# An antibody Fv against an archaeal ThiS family protein

The target is a ThiS family protein from Archaea: MEIKVHYDFTQQELTGEMDIVELLEGSKLKELLQLIDAKIVKAGEDKNIDTTYKTTLVSGQLNGCVVFINGAAPEKLLEQELHDGDNIEFVYGFCGG

The starting binder is an antibody Fv: VH: EVQLVQSGAEVKKPGESLKISCKGSGYDIAYSLIGWVRQMPGKGLEWMGIIALFLEMSRYSPSFQGQVTISADKSITTAYLQWSSLKASDTAMYYCARMGRRRDEGYFHWGQGTLVTVSS VL: DIVMTQTPLSSPVTLGQPASISCRSSQSLLGSDGTNSLYWLQQRPGQPPRLLIYEASNRFSGVPDRFSGSGAGTDFTLKISRVEAEDVGVYYCMQSDGKQTTFGGGTKVEIK

Backbone model:
Amino acid sequence: MEIKVHYDFTQQELTGEMDIVELLEGSKLKELLQLIDAKIVKAGEDKNIDTTYKTTLVSGQLNGCVVFINGAAPEKLLEQELHDGDNIEFVYGFCGG
Amino acid sequence: EVQLVQSGAEVKKPGESLKISCKGSGYDIAYSLIGWVRQMPGKGLEWMGIIALFLEMSRYSPSFQGQVTISADKSITTAYLQWSSLKASDTAMYYCARMGRRRDEGYFHWGQGTLVTVSS
Amino acid sequence: DIVMTQTPLSSPVTLGQPASISCRSSQSLLGSDGTNSLYWLQQRPGQPPRLLIYEASNRFSGVPDRFSGSGAGTDFTLKISRVEAEDVGVYYCMQSDGKQTTFGGGTKVEIK
């Protein structure tokens, strides 16, 4: 299945504005994010850019980013099942003290 | 350019185990979906299953679920097809192929095949 | 599950004459992007399969123009305008939707 990914501005020097990712049918958000993070880390290594705050996961949890699937927050979080043609958007937010 | 190189031909006896390999190389191979296809002597092509190399996650054709194990080692971009106990009916040519939606490089990358012969 | 039905099973052809192969799917292969996920493969004797046609009608790089694909939805055709000796082999239609890949039963093209 084909997933459309729209990156946050802070990621785009490594990823560009969007990407198309091929996954097995029934794959979950967490599998997509693992693959995306591998690509981000590789691009950062190639360009000598620190990716600590550009990846989507840290220790298996979202790294300060909000994820939308077709404009809605995932009900099952990282266990949310994806479908062919889904649009994924990343927005980095802050937790105010 | 993507290349898929399979392990060599095997001659085995019923009841023996076997693991054959499909090593991919070339641009973007690590993020690819790799399928396994059986061709019994004189017969057509049968899809056995598929694996996402990076995620090491597999799916099986219903006809092959429980009959074989599809696995990968992402660090060397290699997919595997494995039997715990071979049968004479497993005698066939086995191909790996890069599979998925056609847009990029699609289905033109096929391995050279691995002939498996199972006889007493 | 999608079933792919090929006809004929065997197509003996005189050199230089046309050949026509039909493939019917049990479900529409038309995607939301307007393309048909239908592929044609050629397997010459003793060789692995190779791609001839993708998205029902597009010739893959290096494939001679005597090969053409047509059709949409559930009915597809591969034509060879003038069969040459090197065209002997088995031809398969194929679909893949990311869940499963399904092959047609194959059509053997041979010189009579």

HC and LC mark the binder's heavy and light chains, each numbered sequentially rather than by an antibody scheme. All structures and binding changes here are computed, and none has been confirmed by measurement.

The starting site spans a helix and a loop of the target. On the helix, HC Y31 and F54 cover target L35, A38 and K39, while HC L55 and M57 lie against E31. On the loop, HC L33, I50 and A52 surround target L24, and HC R59 and LC K99 meet E25. Each mutant is made from, and compared with, the best design so far, called the reference.

## CDR-H3 and the target's strands

The model suggests that HC R101->S leaves affinity higher than before. The arginine only grazes target E2 and E22, so its charge appears to earn little. With serine, the position makes a backbone hydrogen bond to E22, perhaps because a small side chain lets the loop settle closer. This mutant becomes the reference.

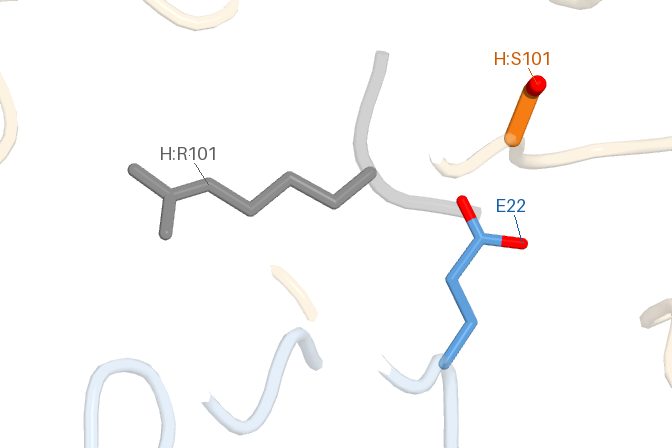
HC R101->S beside target E22, with the old binder laid onto the new pose, the old side chain gray, the new one orange and the target blue. Throughout, dashed lines are the polar contacts of just the one model drawn; only those that persist from model to model count as bonds in the text.

For HC R102->K, computed binding is about the same. The arginine sits near the like charge of target K39, whereas the lysine rests against E2 and makes a backbone hydrogen bond to it. The exchange looks attractive but brings no clear benefit, so HC R102 stays.

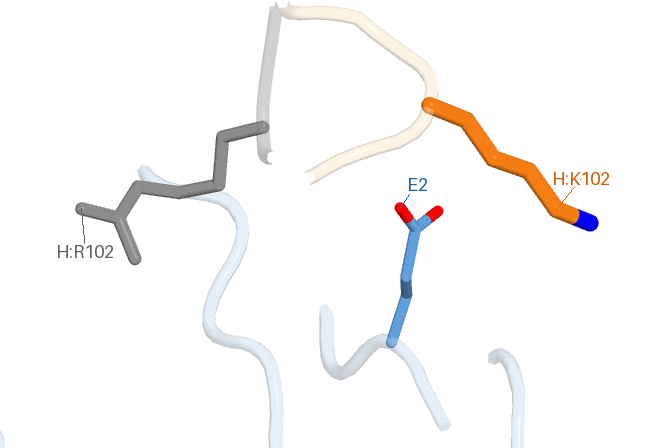
HC R102->K beside target E2, with the old binder laid onto the new pose.

## CDR-H2 and CDR-L3

Under HC M57->D/LC G98->P, the interaction is predicted to be essentially unaffected. HC position 57 trades methionine's contact with target E31 for an aspartate against L24. LC G98 only skims target M1 and E25, while proline sits against M1 and D84. A charge beside hydrophobic L24 might offset the proline's added contact, or both changes may matter little. The reference stands.

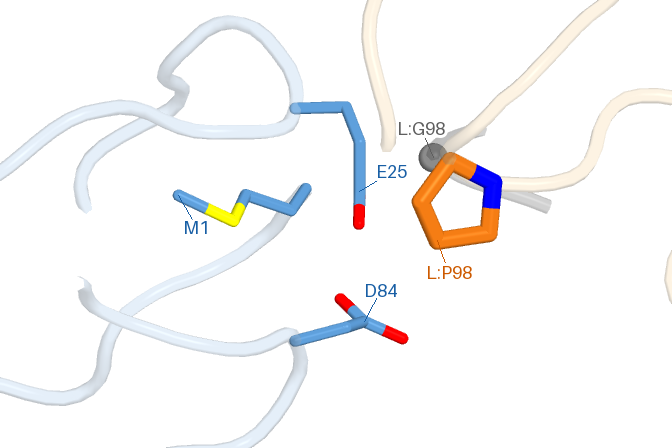
LC G98->P with target M1, E25 and D84.

HC F54->V/LC K99->Y is expected to make the binder far inferior to the reference. Beforehand, HC F54 covers target L35 and A38, and LC K99 lies along E25. The mutant cannot be placed reliably on the target, so its contacts are unknown. Valine's shorter reach and the loss of a positive charge near E25 are both plausible causes. Neither mutation is kept.

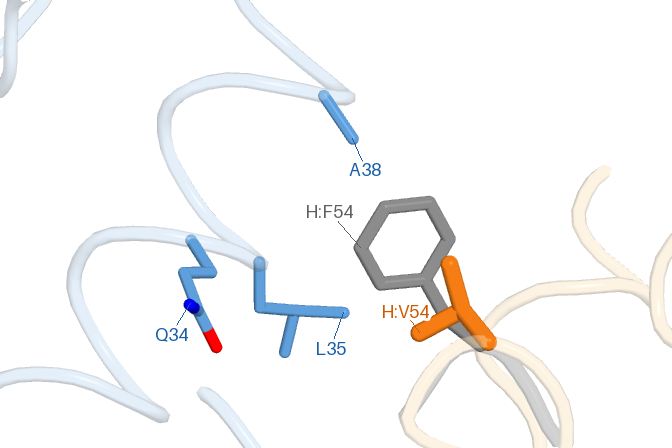
HC F54->V with target Q34, L35 and A38.

## CDR-H1 and the light-chain loops

Modelling puts the affinity of HC Y31->K/LC K99->E far below that of the reference. Again, no trustworthy bound arrangement emerges. In the old pose, lysine would replace a ring lying on target L35 and K39, and glutamate would face target E25. Each mutation could therefore bring like charges together, though their effects cannot be separated. Both are dropped.

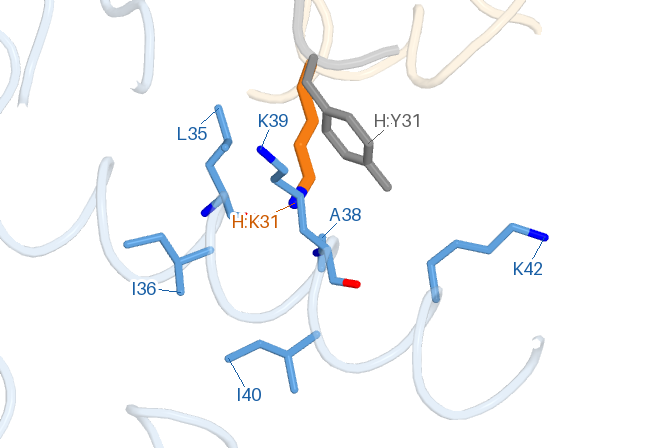
HC Y31->K laid onto the earlier pose, with target L35, I36, A38, K39, I40 and K42.

Tighter binding is computed for HC Y31->F/LC D33->F/LC S37->R. HC F31 retains the tyrosine's contacts with target L35 and K39 and adds A38 and K42. The lysines' long hydrocarbon stems can make good partners for a ring.

Neither old LC residue has a steady partner. Now LC F33 spreads over target E2, I3, K4, I20 and G85, and LC R37 forms a salt bridge with E2. Nearby, LC S32 gains a hydrogen bond to target D84. Removing an acid and adding a base probably suits this acidic patch, but no single mutation can claim the gain. All three enter the reference.

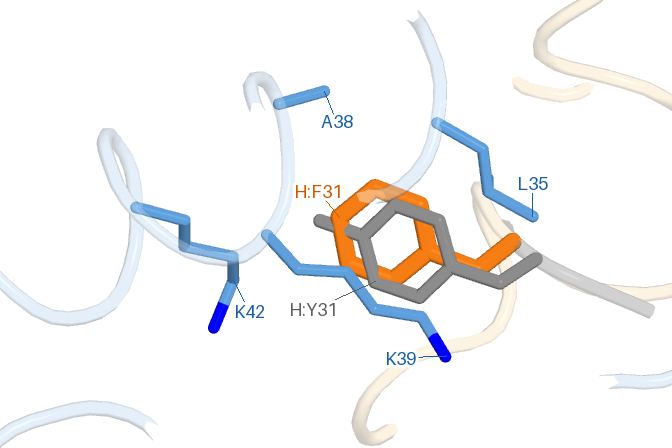
HC Y31->F with target L35, A38, K39 and K42.

With HC F31->V/LC K99->N, binding is predicted to be strongly disfavoured. Valine holds none of the ring's helix contacts, and HC L33 and I50 lose target L24. There are gains: LC N99 touches target L24 and E25 and hydrogen-bonds to the E25 backbone, HC L55 reaches L35, and LC G98 makes a backbone hydrogen bond to E22. These apparently cannot repay the losses, and the mutant is set aside.

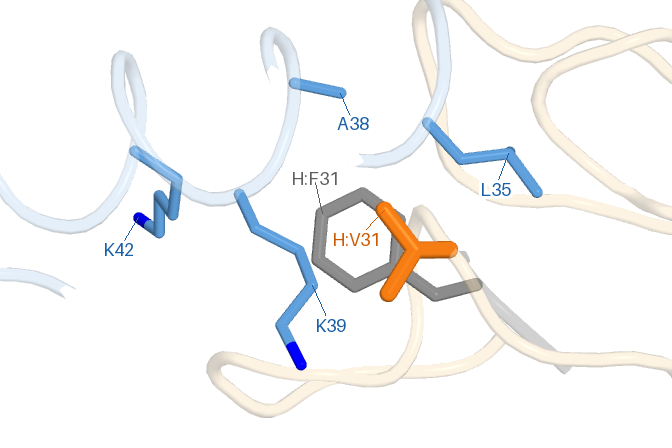
HC F31->V with target L35, A38, K39 and K42.

## Around target E22

HC M99->K/LC D97->S should, by prediction, make the binder superior to the reference. HC M99 in CDR-H3 has no lasting contact, but lysine reaches target E22 and forms a salt bridge. LC D97 only brushes target M1, and serine has no steady partner. The bridge is the visible gain, although shedding a negative charge near an acidic surface may also help. Both mutations are carried forward.

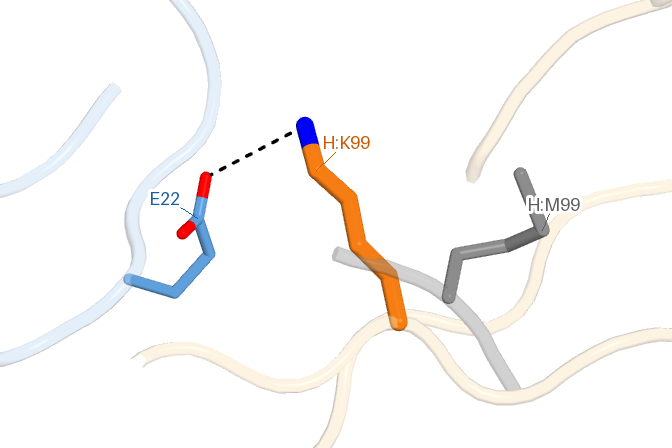
HC M99->K with target E22.

The model suggests that HC L33->F/HC S58->Y leaves affinity about where it was. Phenylalanine keeps leucine's contacts with target E22 and L24 and adds L23, while HC position 58 hardly reaches L24 with either side chain. Elsewhere, HC F31 gains target V21 but loses A38 and K42, HC L55 gains Q34 and L35, and HC I50 loses L24. Contact seems merely redistributed, and the reference is unchanged.

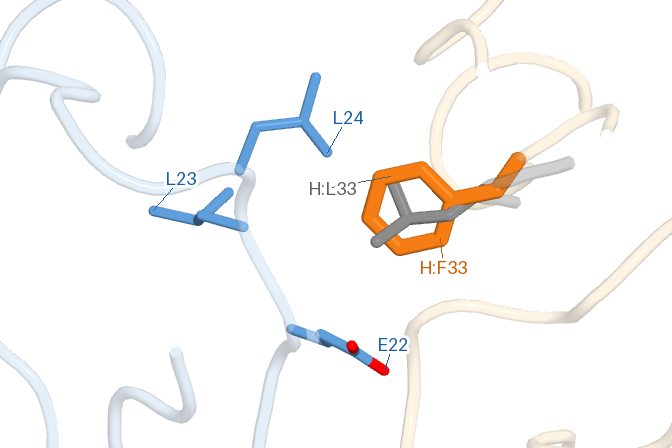
HC L33->F with target E22, L23 and L24.

Much weaker binding is computed for HC F31->V/HC L55->D/HC S101->F. Valine retains only target L35 from the ring's helix patch. Aspartate nearly loses leucine's contact with target E31, as might be expected between two acids.

HC S101, by now just grazing target I20, gives way to a ring that touches V21, L35 and K39, with a main-chain hydrogen bond to E22. HC R103 gains a salt bridge to target E2 and a backbone bond to I20, while HC M57 loses E31. The new CDR-H3 contacts seem a poor substitute for the original hold on the helix, and nothing is kept.

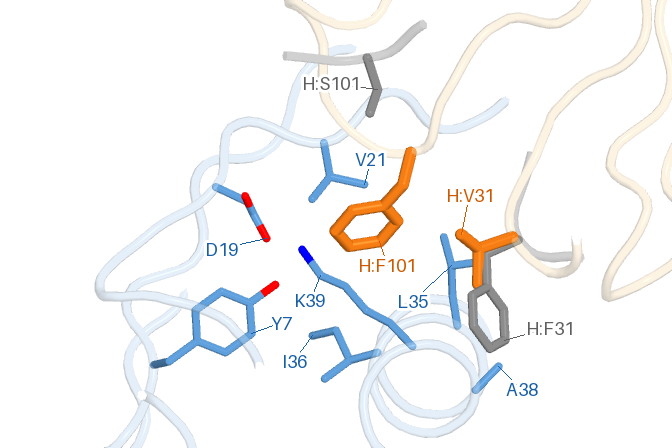
HC F31->V/HC S101->F among target residues including V21, L35, A38 and K39, with the old binder laid onto the new pose.

Under HC Y27->W/HC K99->H/LC K99->R, the modelled interaction is disfavoured. HC Y27 in CDR-H1 leans on target K42 and hydrogen-bonds to D46, and tryptophan does neither. Histidine, usually uncharged, still touches target E22 but lacks the salt bridge, although LC R37 picks one up there. LC R99 preserves the contact with target E25. The HC changes look the likelier causes, and all three mutations are dropped.

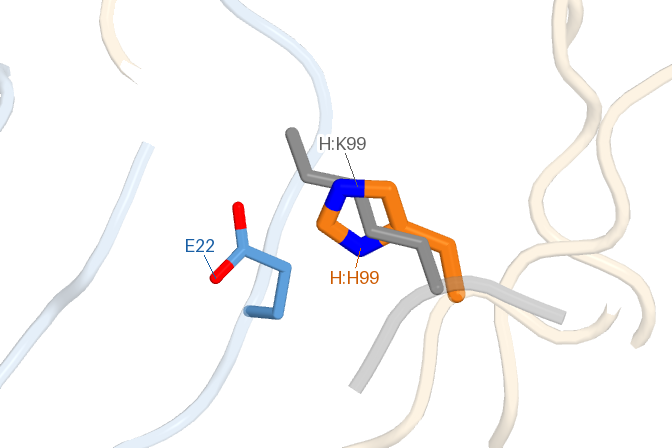
HC K99->H with target E22.

## The target's N-terminus and strands

HC A30->I/LC G98->P is predicted to make the binder superior to the reference. HC position 30 has no steady contact before or after. Proline replaces an unengaged glycine, again meets target M1 and D84, and may stiffen CDR-L3. LC R37 loses its close packing against target E2 but keeps the salt bridge. Since the same proline brings no gain alongside HC M57->D, its partner mutation or the changed background probably matters. Both mutations join the reference.

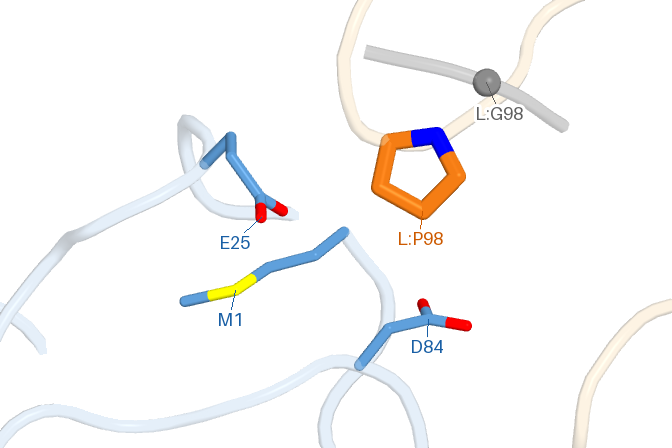
LC G98->P with target M1, E25 and D84, with the old binder laid onto the new pose.

According to the model, HC R102->Y leaves affinity roughly unchanged. Tyrosine rests on target I20, which arginine only skims. Together with the earlier lysine mutant, this suggests a tolerant position where extra contact adds little. HC R102 remains.

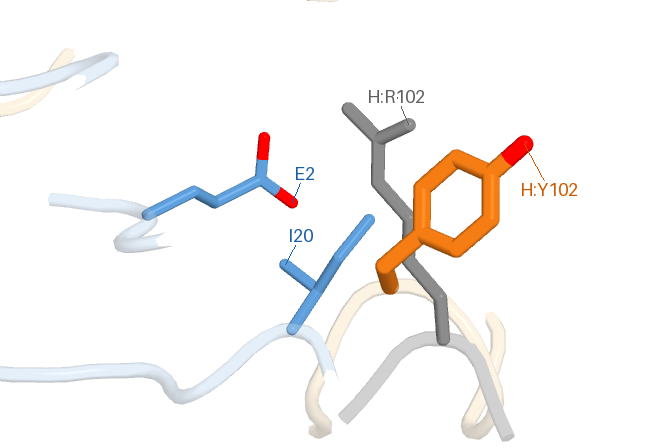
HC R102->Y with target E2 and I20.

## The L24 loop and the helix

Computed binding is weaker for HC Y27->W/HC R59->F. Tryptophan again forfeits target K42 and D46. In CDR-H2, phenylalanine touches target L24 and E25, but its side chain cannot donate the hydrogen bond that arginine gives the E25 backbone. Either lost polar interaction could account for the decline, and neither mutation is kept.

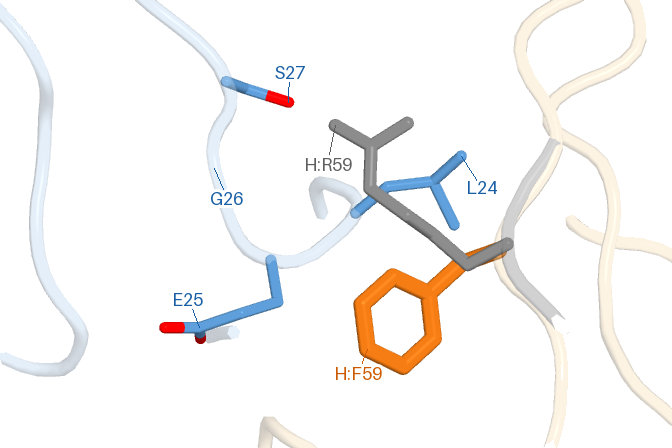
HC R59->F with target L24, E25, G26 and S27.

With HC F54->R, the interaction is expected to be disfavoured. The ring spans target Q34, L35 and A38, whereas arginine touches only L35. This mutation comes alone, so the cost belongs to this position: a flexible, charged chain probably covers the largely nonpolar patch less well. HC F54 stays.

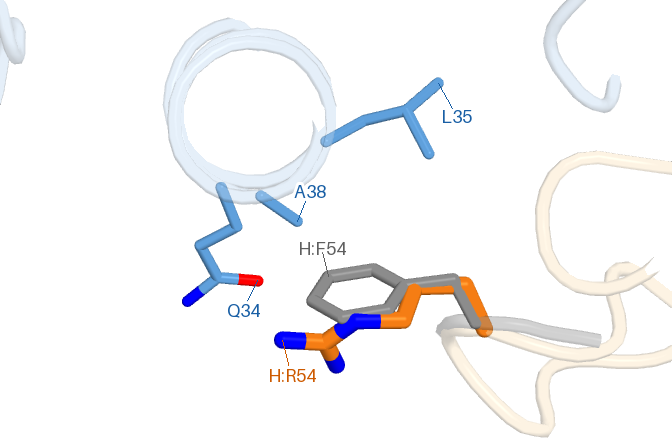
HC F54->R with target Q34, L35 and A38.

## The whole interface

The best design carries HC A30->I/Y31->F/M99->K/R101->S and LC D33->F/S37->R/D97->S/G98->P, and is predicted to bind far better than the start.

Its sequence is: VH: EVQLVQSGAEVKKPGESLKISCKGSGYDIIFSLIGWVRQMPGKGLEWMGIIALFLEMSRYSPSFQGQVTISADKSITTAYLQWSSLKASDTAMYYCARKGSRRDEGYFHWGQGTLVTVSS VL: DIVMTQTPLSSPVTLGQPASISCRSSQSLLGSFGTNRLYWLQQRPGQPPRLLIYEASNRFSGVPDRFSGSGAGTDFTLKISRVEAEDVGVYYCMQSSPKQTTFGGGTKVEIK

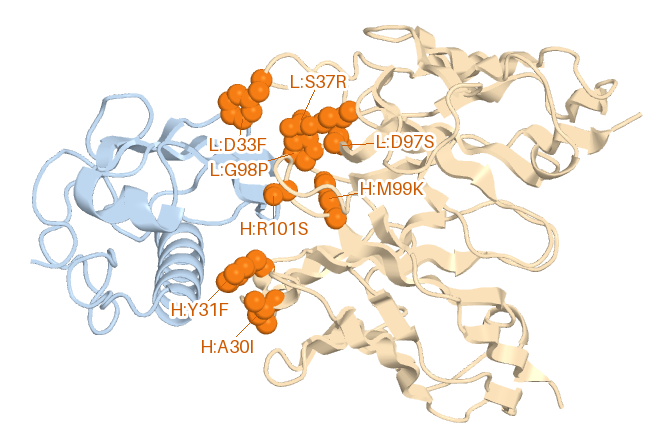
The final complex, with the target pale blue, the binder pale orange and side chains that differ from the start as orange spheres.

The predictions favour aromatic rings at HC 31 and 54 over the target helix around L35 and A38, with HC Y27 reaching D46. Target L24 suits hydrophobic neighbours at HC 33, 50 and 52, while HC R59 bonds to the adjacent backbone. The acidic surface suits positive partners: HC K99 for target E22, HC R103 for D19, and LC R37 for E2 and D84. LC F33 and P98 extend the covered surface, though neither is tested alone. Serine is preferred to arginine at HC 101, and HC 102 is tolerant.

The predictions argue against arginine at HC 54. With less certainty, because these mutations come in groups, they also discourage valine at HC 31 or 54, lysine at HC 31, tryptophan at HC 27, replacing LC K99, and placing acids opposite target E25 or E31.